Substitutions in a nanobody against a RelE/ParE family toxin

The target is a bacterial RelE/ParE family toxin from a type II toxin-antitoxin system.

Target sequence: MQFSVRYAESLRAPPELLARAHEVLLDIAESLADVPATSGLWSAMRAGNAELNLGGWHFEYHVDHARHRIVVVGGKKLAGARTG

Starting nanobody, numbered sequentially along the chain: QVQLQESGGGLVQPGGSLRLSCAASGFTFSNYLMYWVRQAPEKGLEWVSTIDPPDGKTYYKDSVKGRFTVSRDNAKNTLYLQMNSLKPEDAAQYYCAAAQPEGGYPTIYRGQGTQVTVSS

The predicted pose of the binder on its target:
Amino acid sequence: MQFSVRYAESLRAPPELLARAHEVLLDIAESLADVPATSGLWSAMRAGNAELNLGGWHFEYHVDHARHRIVVVGGKKLAGARTG
Amino acid sequence: QVQLQESGGGLVQPGGSLRLSCAASGFTFSNYLMYWVRQAPEKGLEWVSTIDPPDGKTYYKDSVKGRFTVSRDNAKNTLYLQMNSLKPEDAAQYYCAAAQPEGGYPTIYRGQGTQVTVSS
């Protein structure tokens, strides 16, 4: 089953950066499709929240393993890049 | 800062062999799940092989089992993929990747990749 990506309604990242993040997250989701259920990698993917740093932004996402879904729960500009 | 650098790709004939390497830095290598993925032109990302920490259990996609061997050298922070009996369908850009099993933060890192081309 193919993974999907959802975004929190409050997420306020630049649209072009969200498009890049979407592509990266879909690639991650596709790579999960063939991982054996018994492998440590699959167990690690279920363990908790994950992070993606992209284009000077930090995104937090959650892997909903049961629904084959990645949920991006937040995003903010990285400290030291620019504030605001 | 996690960094992964793949090398060892090239052009081989069907039946040939290549050994890929992945130099890693910026994390405690021996604590990470390490794996290989590949991408052929106009295809999605495909998982190839995983090696668990610290006991080193290995896992393989069925189509490469018996032909590919994943290994790691924790002293050199290096992941390897020995590829034997290569087939045209193995041609792809190969990426190494890392997943942190601790702390509930699985982070997938990818390098630039290394090209494997199989042609007669």

All structures and binding outcomes here are computed predictions, with no experiment behind them.

A99L+Y105L is likely to be highly beneficial for binding, relative to the starting nanobody. Both positions lie in CDR3. Ala99 only grazes the target's Leu41, whereas Leu99 rests against Leu41, Ala44 and Met45, a nonpolar helical patch that plausibly suits a longer aliphatic side chain. Leu105 keeps the tyrosine's contacts with target Asn49 and Glu51 and adds Ala50 and Glu60, while binder Pro106 gains a backbone hydrogen bond with Glu51. This design becomes the template, the best so far, on which further substitutions are made.

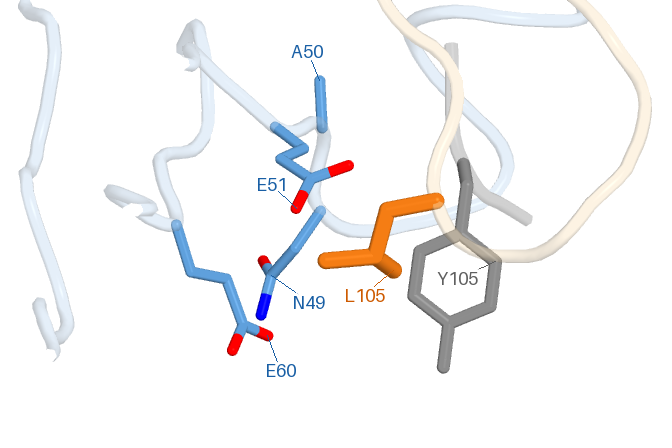
Y105L is shown with the old side chain in gray, the new one in orange, and target Asn49, Ala50, Glu51 and Glu60 in blue. Only one of the repeated predictions is pictured each time, with dashes for its possible hydrogen bonds; some don't hold up in repeat predictions, and the text doesn't count them.

Y35I+Y59W+I108L yields a binder predicted to grip the target far less firmly than the template does. In the template, Tyr35 of CDR1 touches target Leu32 and Leu41, and Ile108 of CDR3 touches Met45. Tyr59 of CDR2 lies along the target's Pro36 to Ser39 loop and hydrogen-bonds to the Thr38 backbone. The new design cannot be placed reliably, so its contacts offer no explanation.

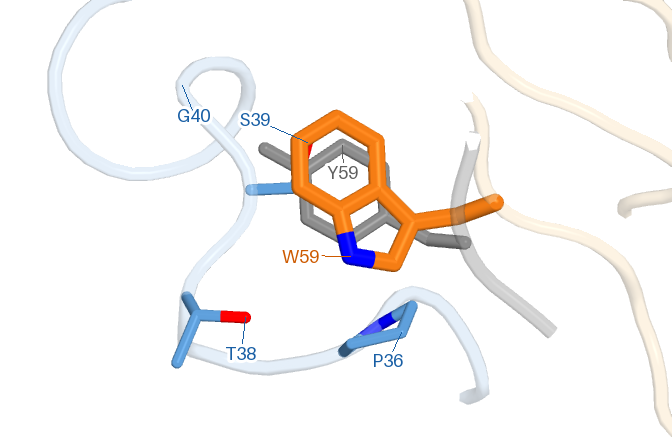
Y59W is shown beside target Pro36, Thr38, Ser39 and Gly40.

Probably, L33A+I108Y leaves the nanobody binding less tightly in the model. Shortening Leu33 in CDR1 keeps its contact with target Leu41 but gives up Gly40, and binder residue 108 moves from target Met45 to Ile28. Binder Tyr35 and Asp52 gain hydrogen bonds to target Ser31 and Ser39, respectively, which apparently do not make up for the lost packing.

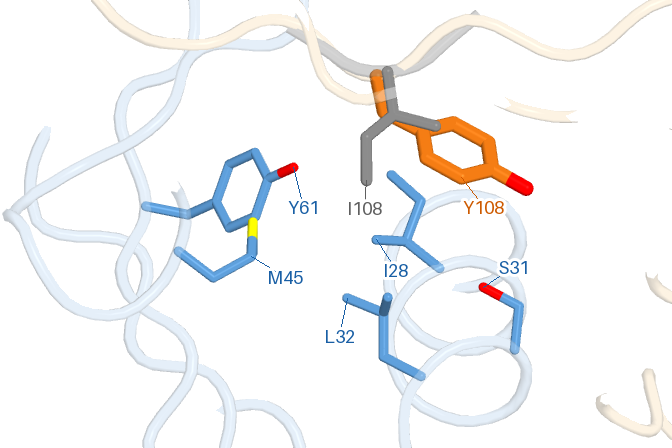
I108Y is shown among target Ile28, Ser31, Leu32 and Met45.

L33V+T107D is expected to be strongly detrimental to binding. The template's Leu33 covers target Gly40 and Leu41, while Thr107 in CDR3 only brushes Glu51 and Asn53. Valine has less reach, and aspartate could repel Glu51, but without a dependable structure both ideas are conjecture.

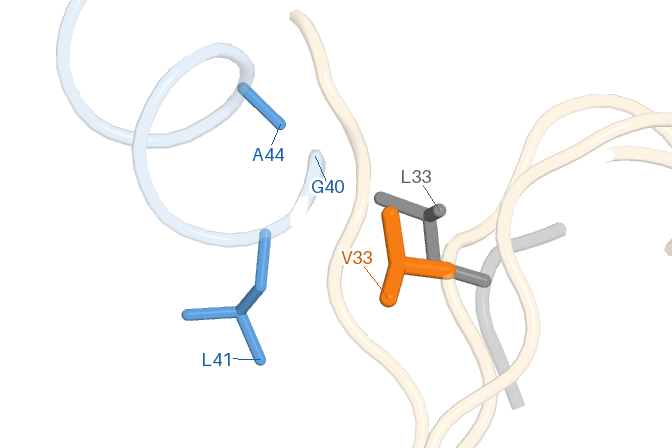
L33V is shown beside target Gly40, Leu41 and Ala44.

D52H+Y109H yields a design with a much weaker predicted grip. Asp52 in CDR2 hydrogen-bonds to the backbone of target Gly40 in the template, and Tyr109 in CDR3 has no lasting target contact. Histidine may not reproduce that bond, though the modelled complex is too uncertain to tell.

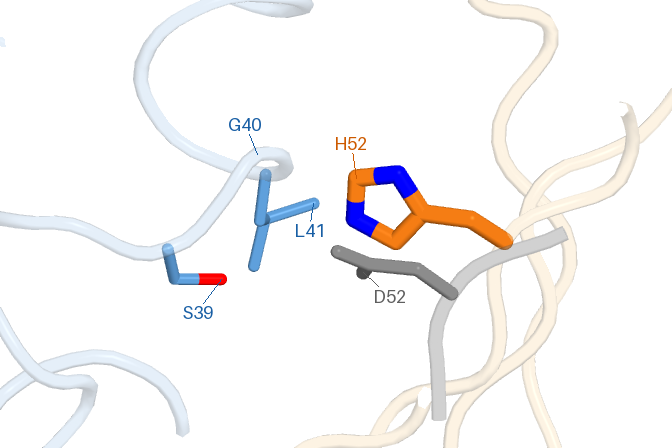
D52H is shown beside target Ser39, Gly40 and Leu41.

T50Y+L105I probably leaves the modelled binding far looser. Binder Thr50, in CDR2, sits against target Leu41, where a tyrosine ring might be crowded. Isoleucine branches closer to the backbone than binder Leu105 and might fit differently against target Asn49 to Glu51. No trustworthy arrangement emerges to test either idea.

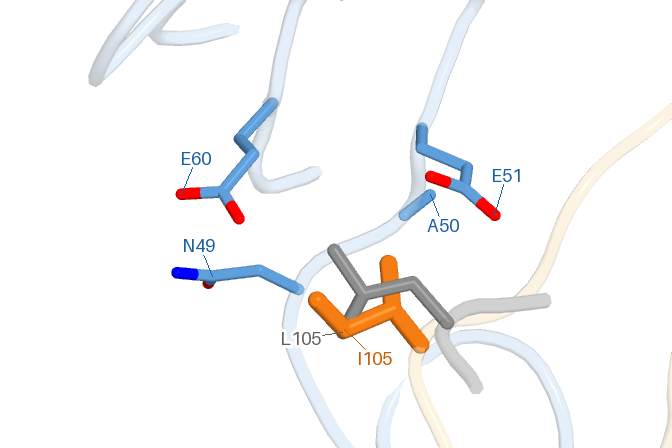
L105I is shown beside target Asn49, Ala50, Glu51 and Glu60.

L33F+P106R+T107K is predicted to benefit binding, relative to the template. Phe33 retains target Gly40 and Leu41 and also reaches Ala44. In CDR3, Pro106 touches target Ala50 and pairs with the Glu51 backbone. Arg106 keeps both contacts, extends along Ala47 to Asn49, hydrogen-bonds to the Ala44 backbone, and adds a backbone-to-backbone bond with Asn49, plausibly because it has the amide hydrogen that proline lacks. Lys107 settles against the oppositely charged target Glu51. Although binder Asp52 loses its bond to Gly40, the three substitutions together give the new template.

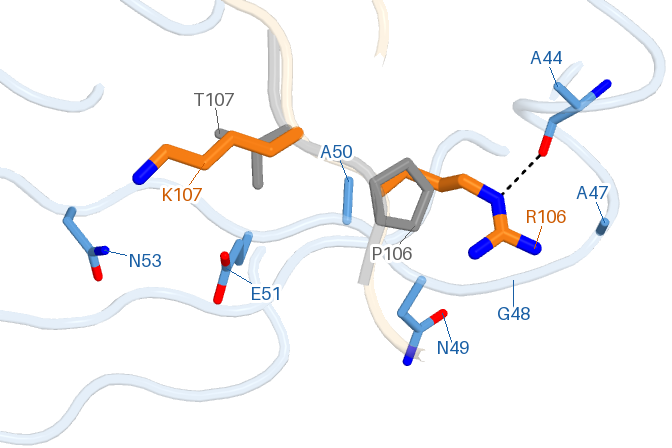
P106R+T107K is shown with target Ala44, Ala47 to Glu51, and Asn53.

Y35R+L105N yields a binder expected to hold the target less firmly. Arg35 keeps the tyrosine's contact with target Leu41 and adds hydrogen bonds to Ser31. Asn105 hydrogen-bonds to target Glu51 and Glu60 but loses Ala50, and the salt bridge from binder Lys61 to target Asp34 disappears. Polar groups must shed water to enter an interface, and the new bonds may not repay that cost.

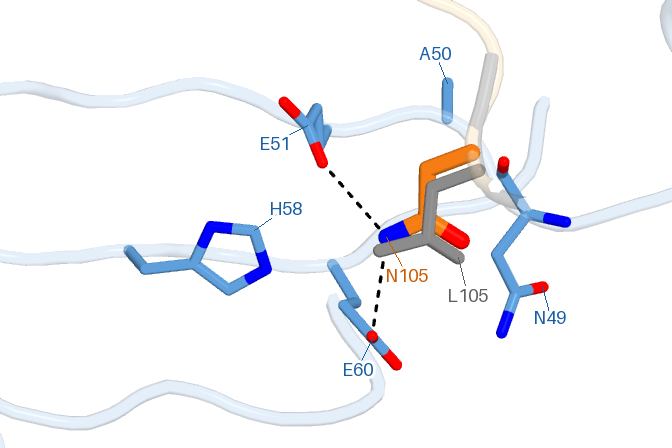
L105N is shown beside target Asn49, Ala50, Glu51 and Glu60.

Probably, F33S+R106Y leaves the computed binding less tight. Ser33 bonds to the backbone of target Leu41 but gives up the ring's contacts with Gly40 and Ala44. Tyr106 preserves the backbone pairing with target Asn49 and Glu51, yet loses the hydrogen bond to Ala44. It also touches target Met45 while binder Leu99 and Ile108 cease to, which suggests competition for that surface.

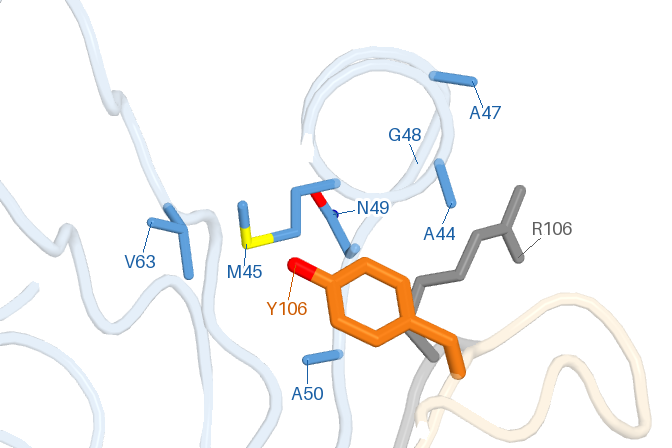
R106Y is shown among target Ala44, Met45 and Ala47 to Ala50.

T50A+Y59K is predicted to be very detrimental to binding. Both CDR2 positions withdraw from the target: Ala50 scarcely reaches Leu41, on which the threonine rests, and Lys59 only skims Pro36, whereas the tyrosine covers Pro36 and Ser39. A flexible, charged chain is presumably a poor replacement for a ring lying against proline.

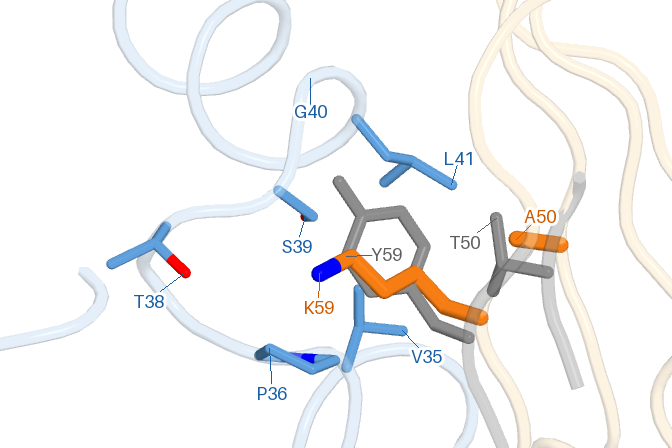
T50A+Y59K is shown with target Val35, Pro36, Ser39 and Leu41.

F33S+Y35F+L105G yields a binder computed to grip far less firmly. In the template, Phe33 and Tyr35 both meet target Leu41, and Leu105 spans Asn49 to Glu51 and Glu60. Serine and glycine remove much of that nonpolar bulk, a plausible cause, although the design has no reliable placement on the target.

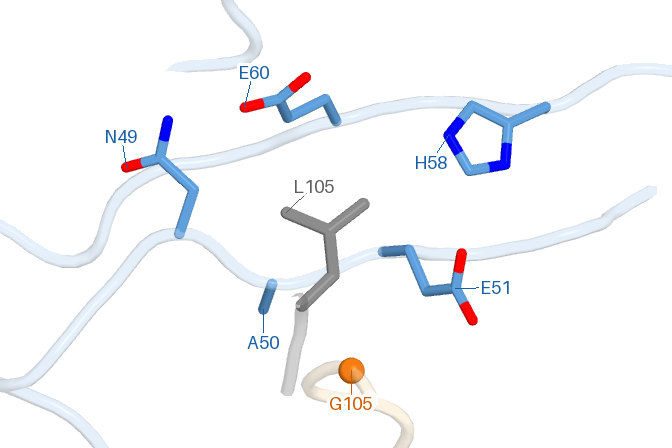
L105G is shown overlaid on the template's pose, beside target Asn49, Ala50, Glu51 and Glu60.

F33Y+Y59F+R106K probably leaves the nanobody less tightly bound in the prediction. These are conservative substitutions. Tyr33 touches the same target residues as phenylalanine, and Phe59 still covers Pro36 and Ser39. Lys106 keeps the backbone pairing and exchanges the hydrogen bond to target Ala44 for bonds to the backbone of Ala47, Gly48 and Asn49. The contacts do not account for the decline.

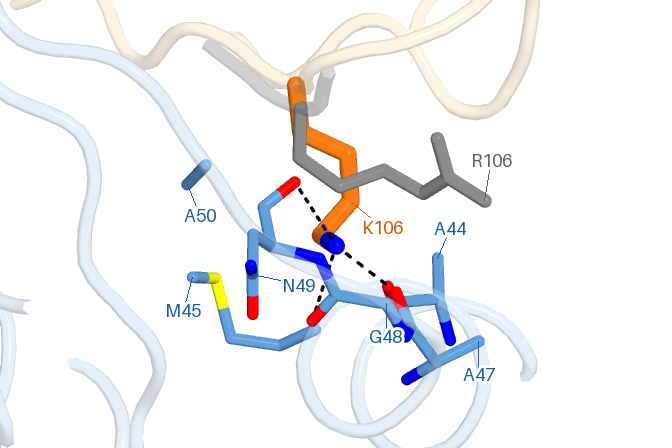
R106K is shown among target Ala44, Met45 and Ala47 to Ala50.

F33M+Y59W is expected to harm binding greatly. Met33 keeps target Gly40 and Leu41 but misses Ala44, Trp59 touches Pro36 and Ser39 just as tyrosine does, and binder Thr50 loses target Leu41. Such modest changes explain little of so large a drop.

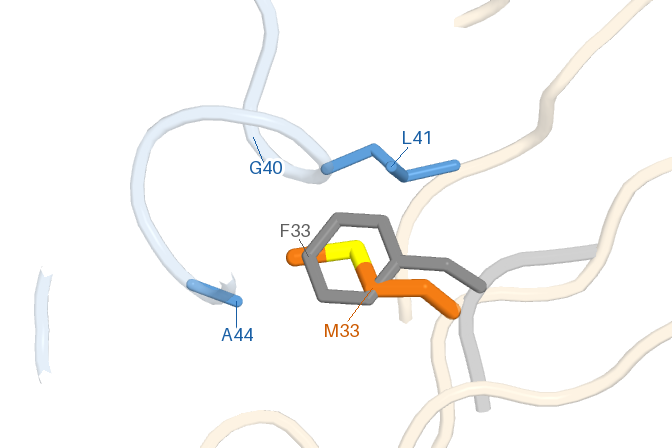
F33M is shown beside target Gly40, Leu41 and Ala44.

P54G+P101A yields a binder predicted to grip the target much more firmly. Position 54 in CDR2 has no persistent target contact before or after, and position 101 in CDR3 only grazes target Ala44 in either form. The contacts shift elsewhere: binder Arg106 now lies against target Ala44 and Met45 and leaves Ala47, while binder Tyr35 and Thr50 ease away from Leu41. Proline restricts the backbone, so its removal may let the loops settle better, though the contacts alone do not explain the size of the gain. Both substitutions enter the template.

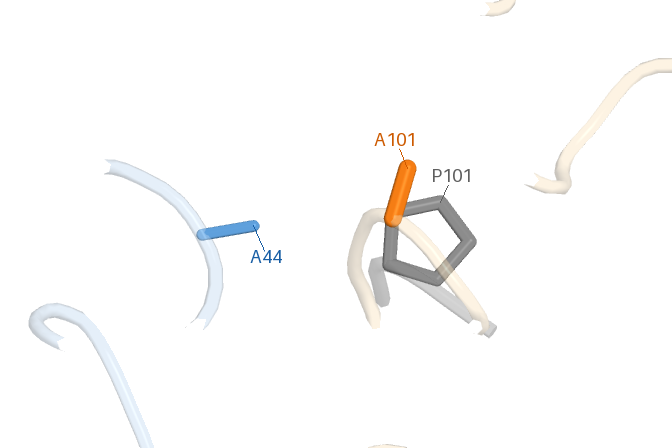
P101A is shown beside target Ala44.

Probably, F33P+T50H+G104Y leaves the modelled binding much weaker. The template's Phe33 covers target Gly40, Leu41 and Ala44, while its Thr50 lightly touches Val35 and Leu41 and its Gly104 brushes Asn49. Losing the ring at 33 and adding bulk at the other two positions could each hurt, but no credible complex is available to distinguish them.

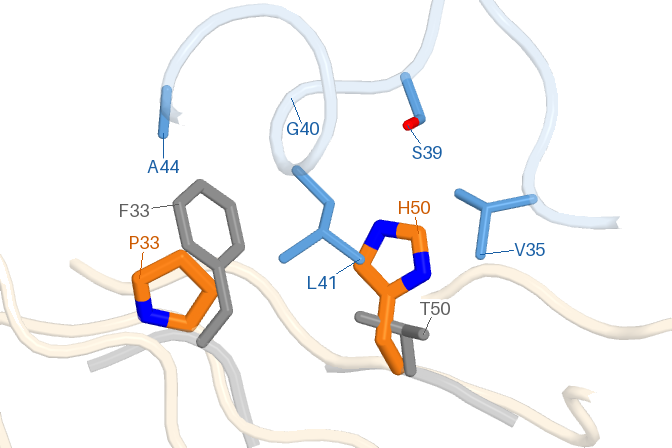
F33P+T50H is shown with target Val35, Gly40, Leu41 and Ala44.

L99A+L105T+R106P is predicted to be severely detrimental to binding. It restores two starting residues, removing the leucine that reaches target Leu41 and Met45 and the arginine whose backbone pairs with Asn49. Threonine also shortens the side chain facing target Glu51 and Glu60. The new structure is uncertain, so weakened CDR3 contacts are only an inference.

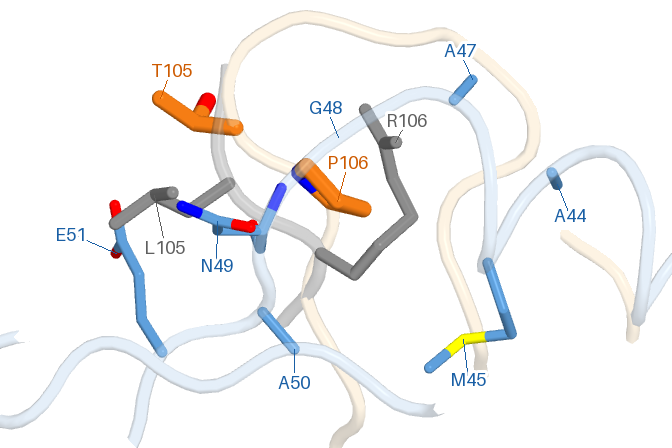
L105T+R106P is shown with target Ala44, Met45 and Ala47 to Glu51.

L99A+L105G yields a design whose computed grip is far weaker. It trims away the side chains that meet target Leu41 and Met45 on one side and Asn49, Glu51 and Glu60 on the other, and no clear binding mode remains. Binder Arg106 is still present, so it apparently cannot make up for losing both leucines.

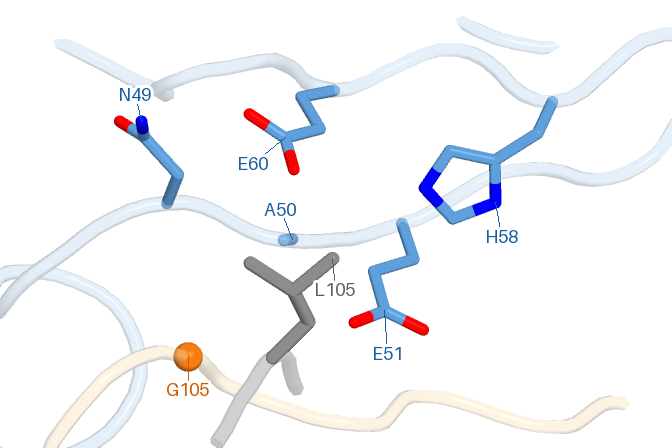
L105G is shown beside target Asn49, Ala50, Glu51 and Glu60.

Y35I+Y59L+R106L probably leaves the predicted binding far less tight. Binder residue 35 switches from target Leu32 to Leu41, and Leu59 retains Pro36 and Ser39. Leu106 still touches target Met45 and Ala50, but the backbone bonds to Asn49 and Glu51 vanish, and neighboring Leu105 loses Asn49 and Glu60. This suggests that CDR3 loosens from the target strand, although any of the three substitutions could contribute.

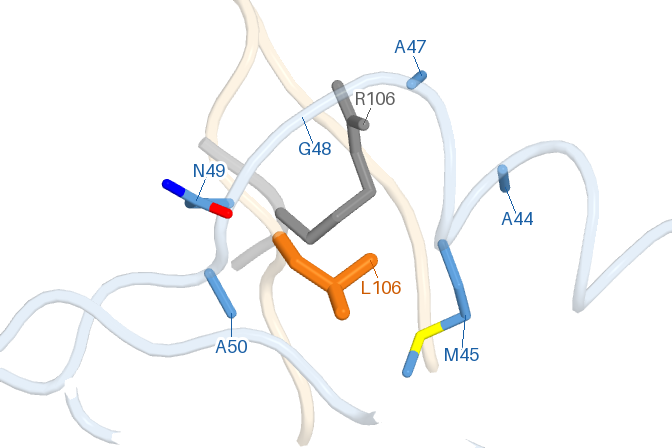
R106L is shown among target Ala44, Met45 and Ala47 to Ala50.

L99Q+L105I is expected to be highly detrimental, relative to the template. Glutamine puts a polar amide where Leu99 meets the nonpolar target residues Leu41 and Met45, and isoleucine reshapes the side chain facing Asn49, Glu51 and Glu60. Either could be responsible, and the complex is too poorly defined to say which.

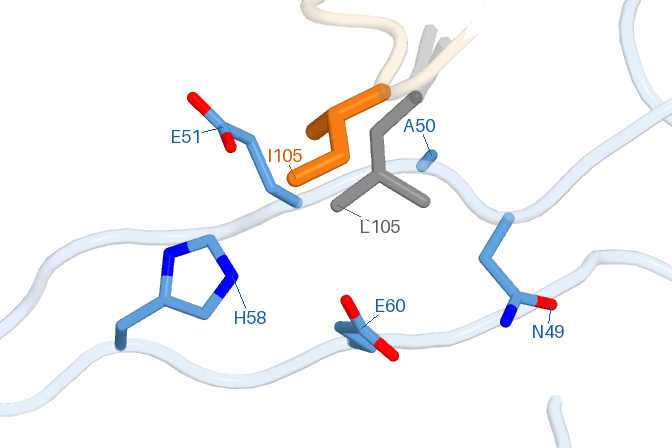
L105I is shown with target Asn49, Glu51, His58 and Glu60.

The best design overall carries L33F+P54G+A99L+P101A+Y105L+P106R+T107K. It is predicted to bind far better than the starting nanobody, and its interface is modelled with confidence.

Final sequence: QVQLQESGGGLVQPGGSLRLSCAASGFTFSNYFMYWVRQAPEKGLEWVSTIDPGDGKTYYKDSVKGRFTVSRDNAKNTLYLQMNSLKPEDAAQYYCAALQAEGGLRKIYRGQGTQVTVSS

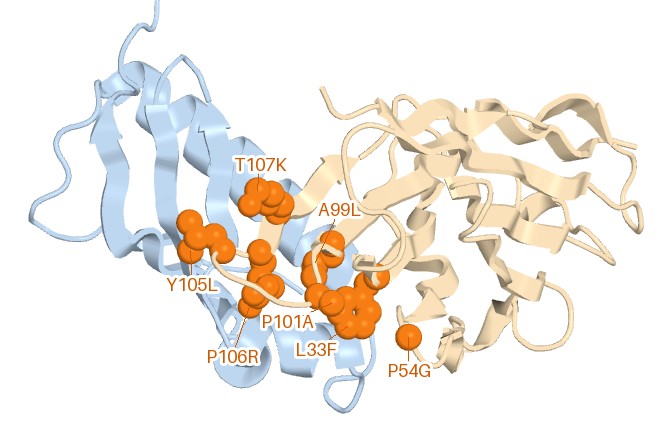
The whole final complex is shown with the target in pale blue, the binder in pale orange, and the side chains that differ from the start as orange spheres.

Against this target, the predictions favor nonpolar cover for the helix bearing Gly40, Leu41, Ala44 and Met45, supplied by binder Phe33, Leu99 and Ile108. They also favor a CDR3 that runs along target Asn49 to Glu51, with leucine at 105, arginine at 106 pairing backbone to backbone, and lysine at 107 beside the glutamate. Binder Tyr59 and framework Trp47 cover the target loop around Pro36, Tyr35 meets target Leu32, and framework Leu45 and Arg110 meet target Asp27, the arginine through a salt bridge. Glycine at 54 and alanine at 101 are together preferred to prolines, despite making almost no contact.

The predictions disfavor designs that shrink binder residues 33, 99 or 105, put polar side chains in place of the two CDR3 leucines, or lose the backbone pairing at 106. Every design that replaces Tyr35, Thr50 or Tyr59 also fares worse, and extra hydrogen bonds do not rescue designs that give up packing. Because the substitutions are tested in groups, these preferences are firmer for the combinations than for any single residue.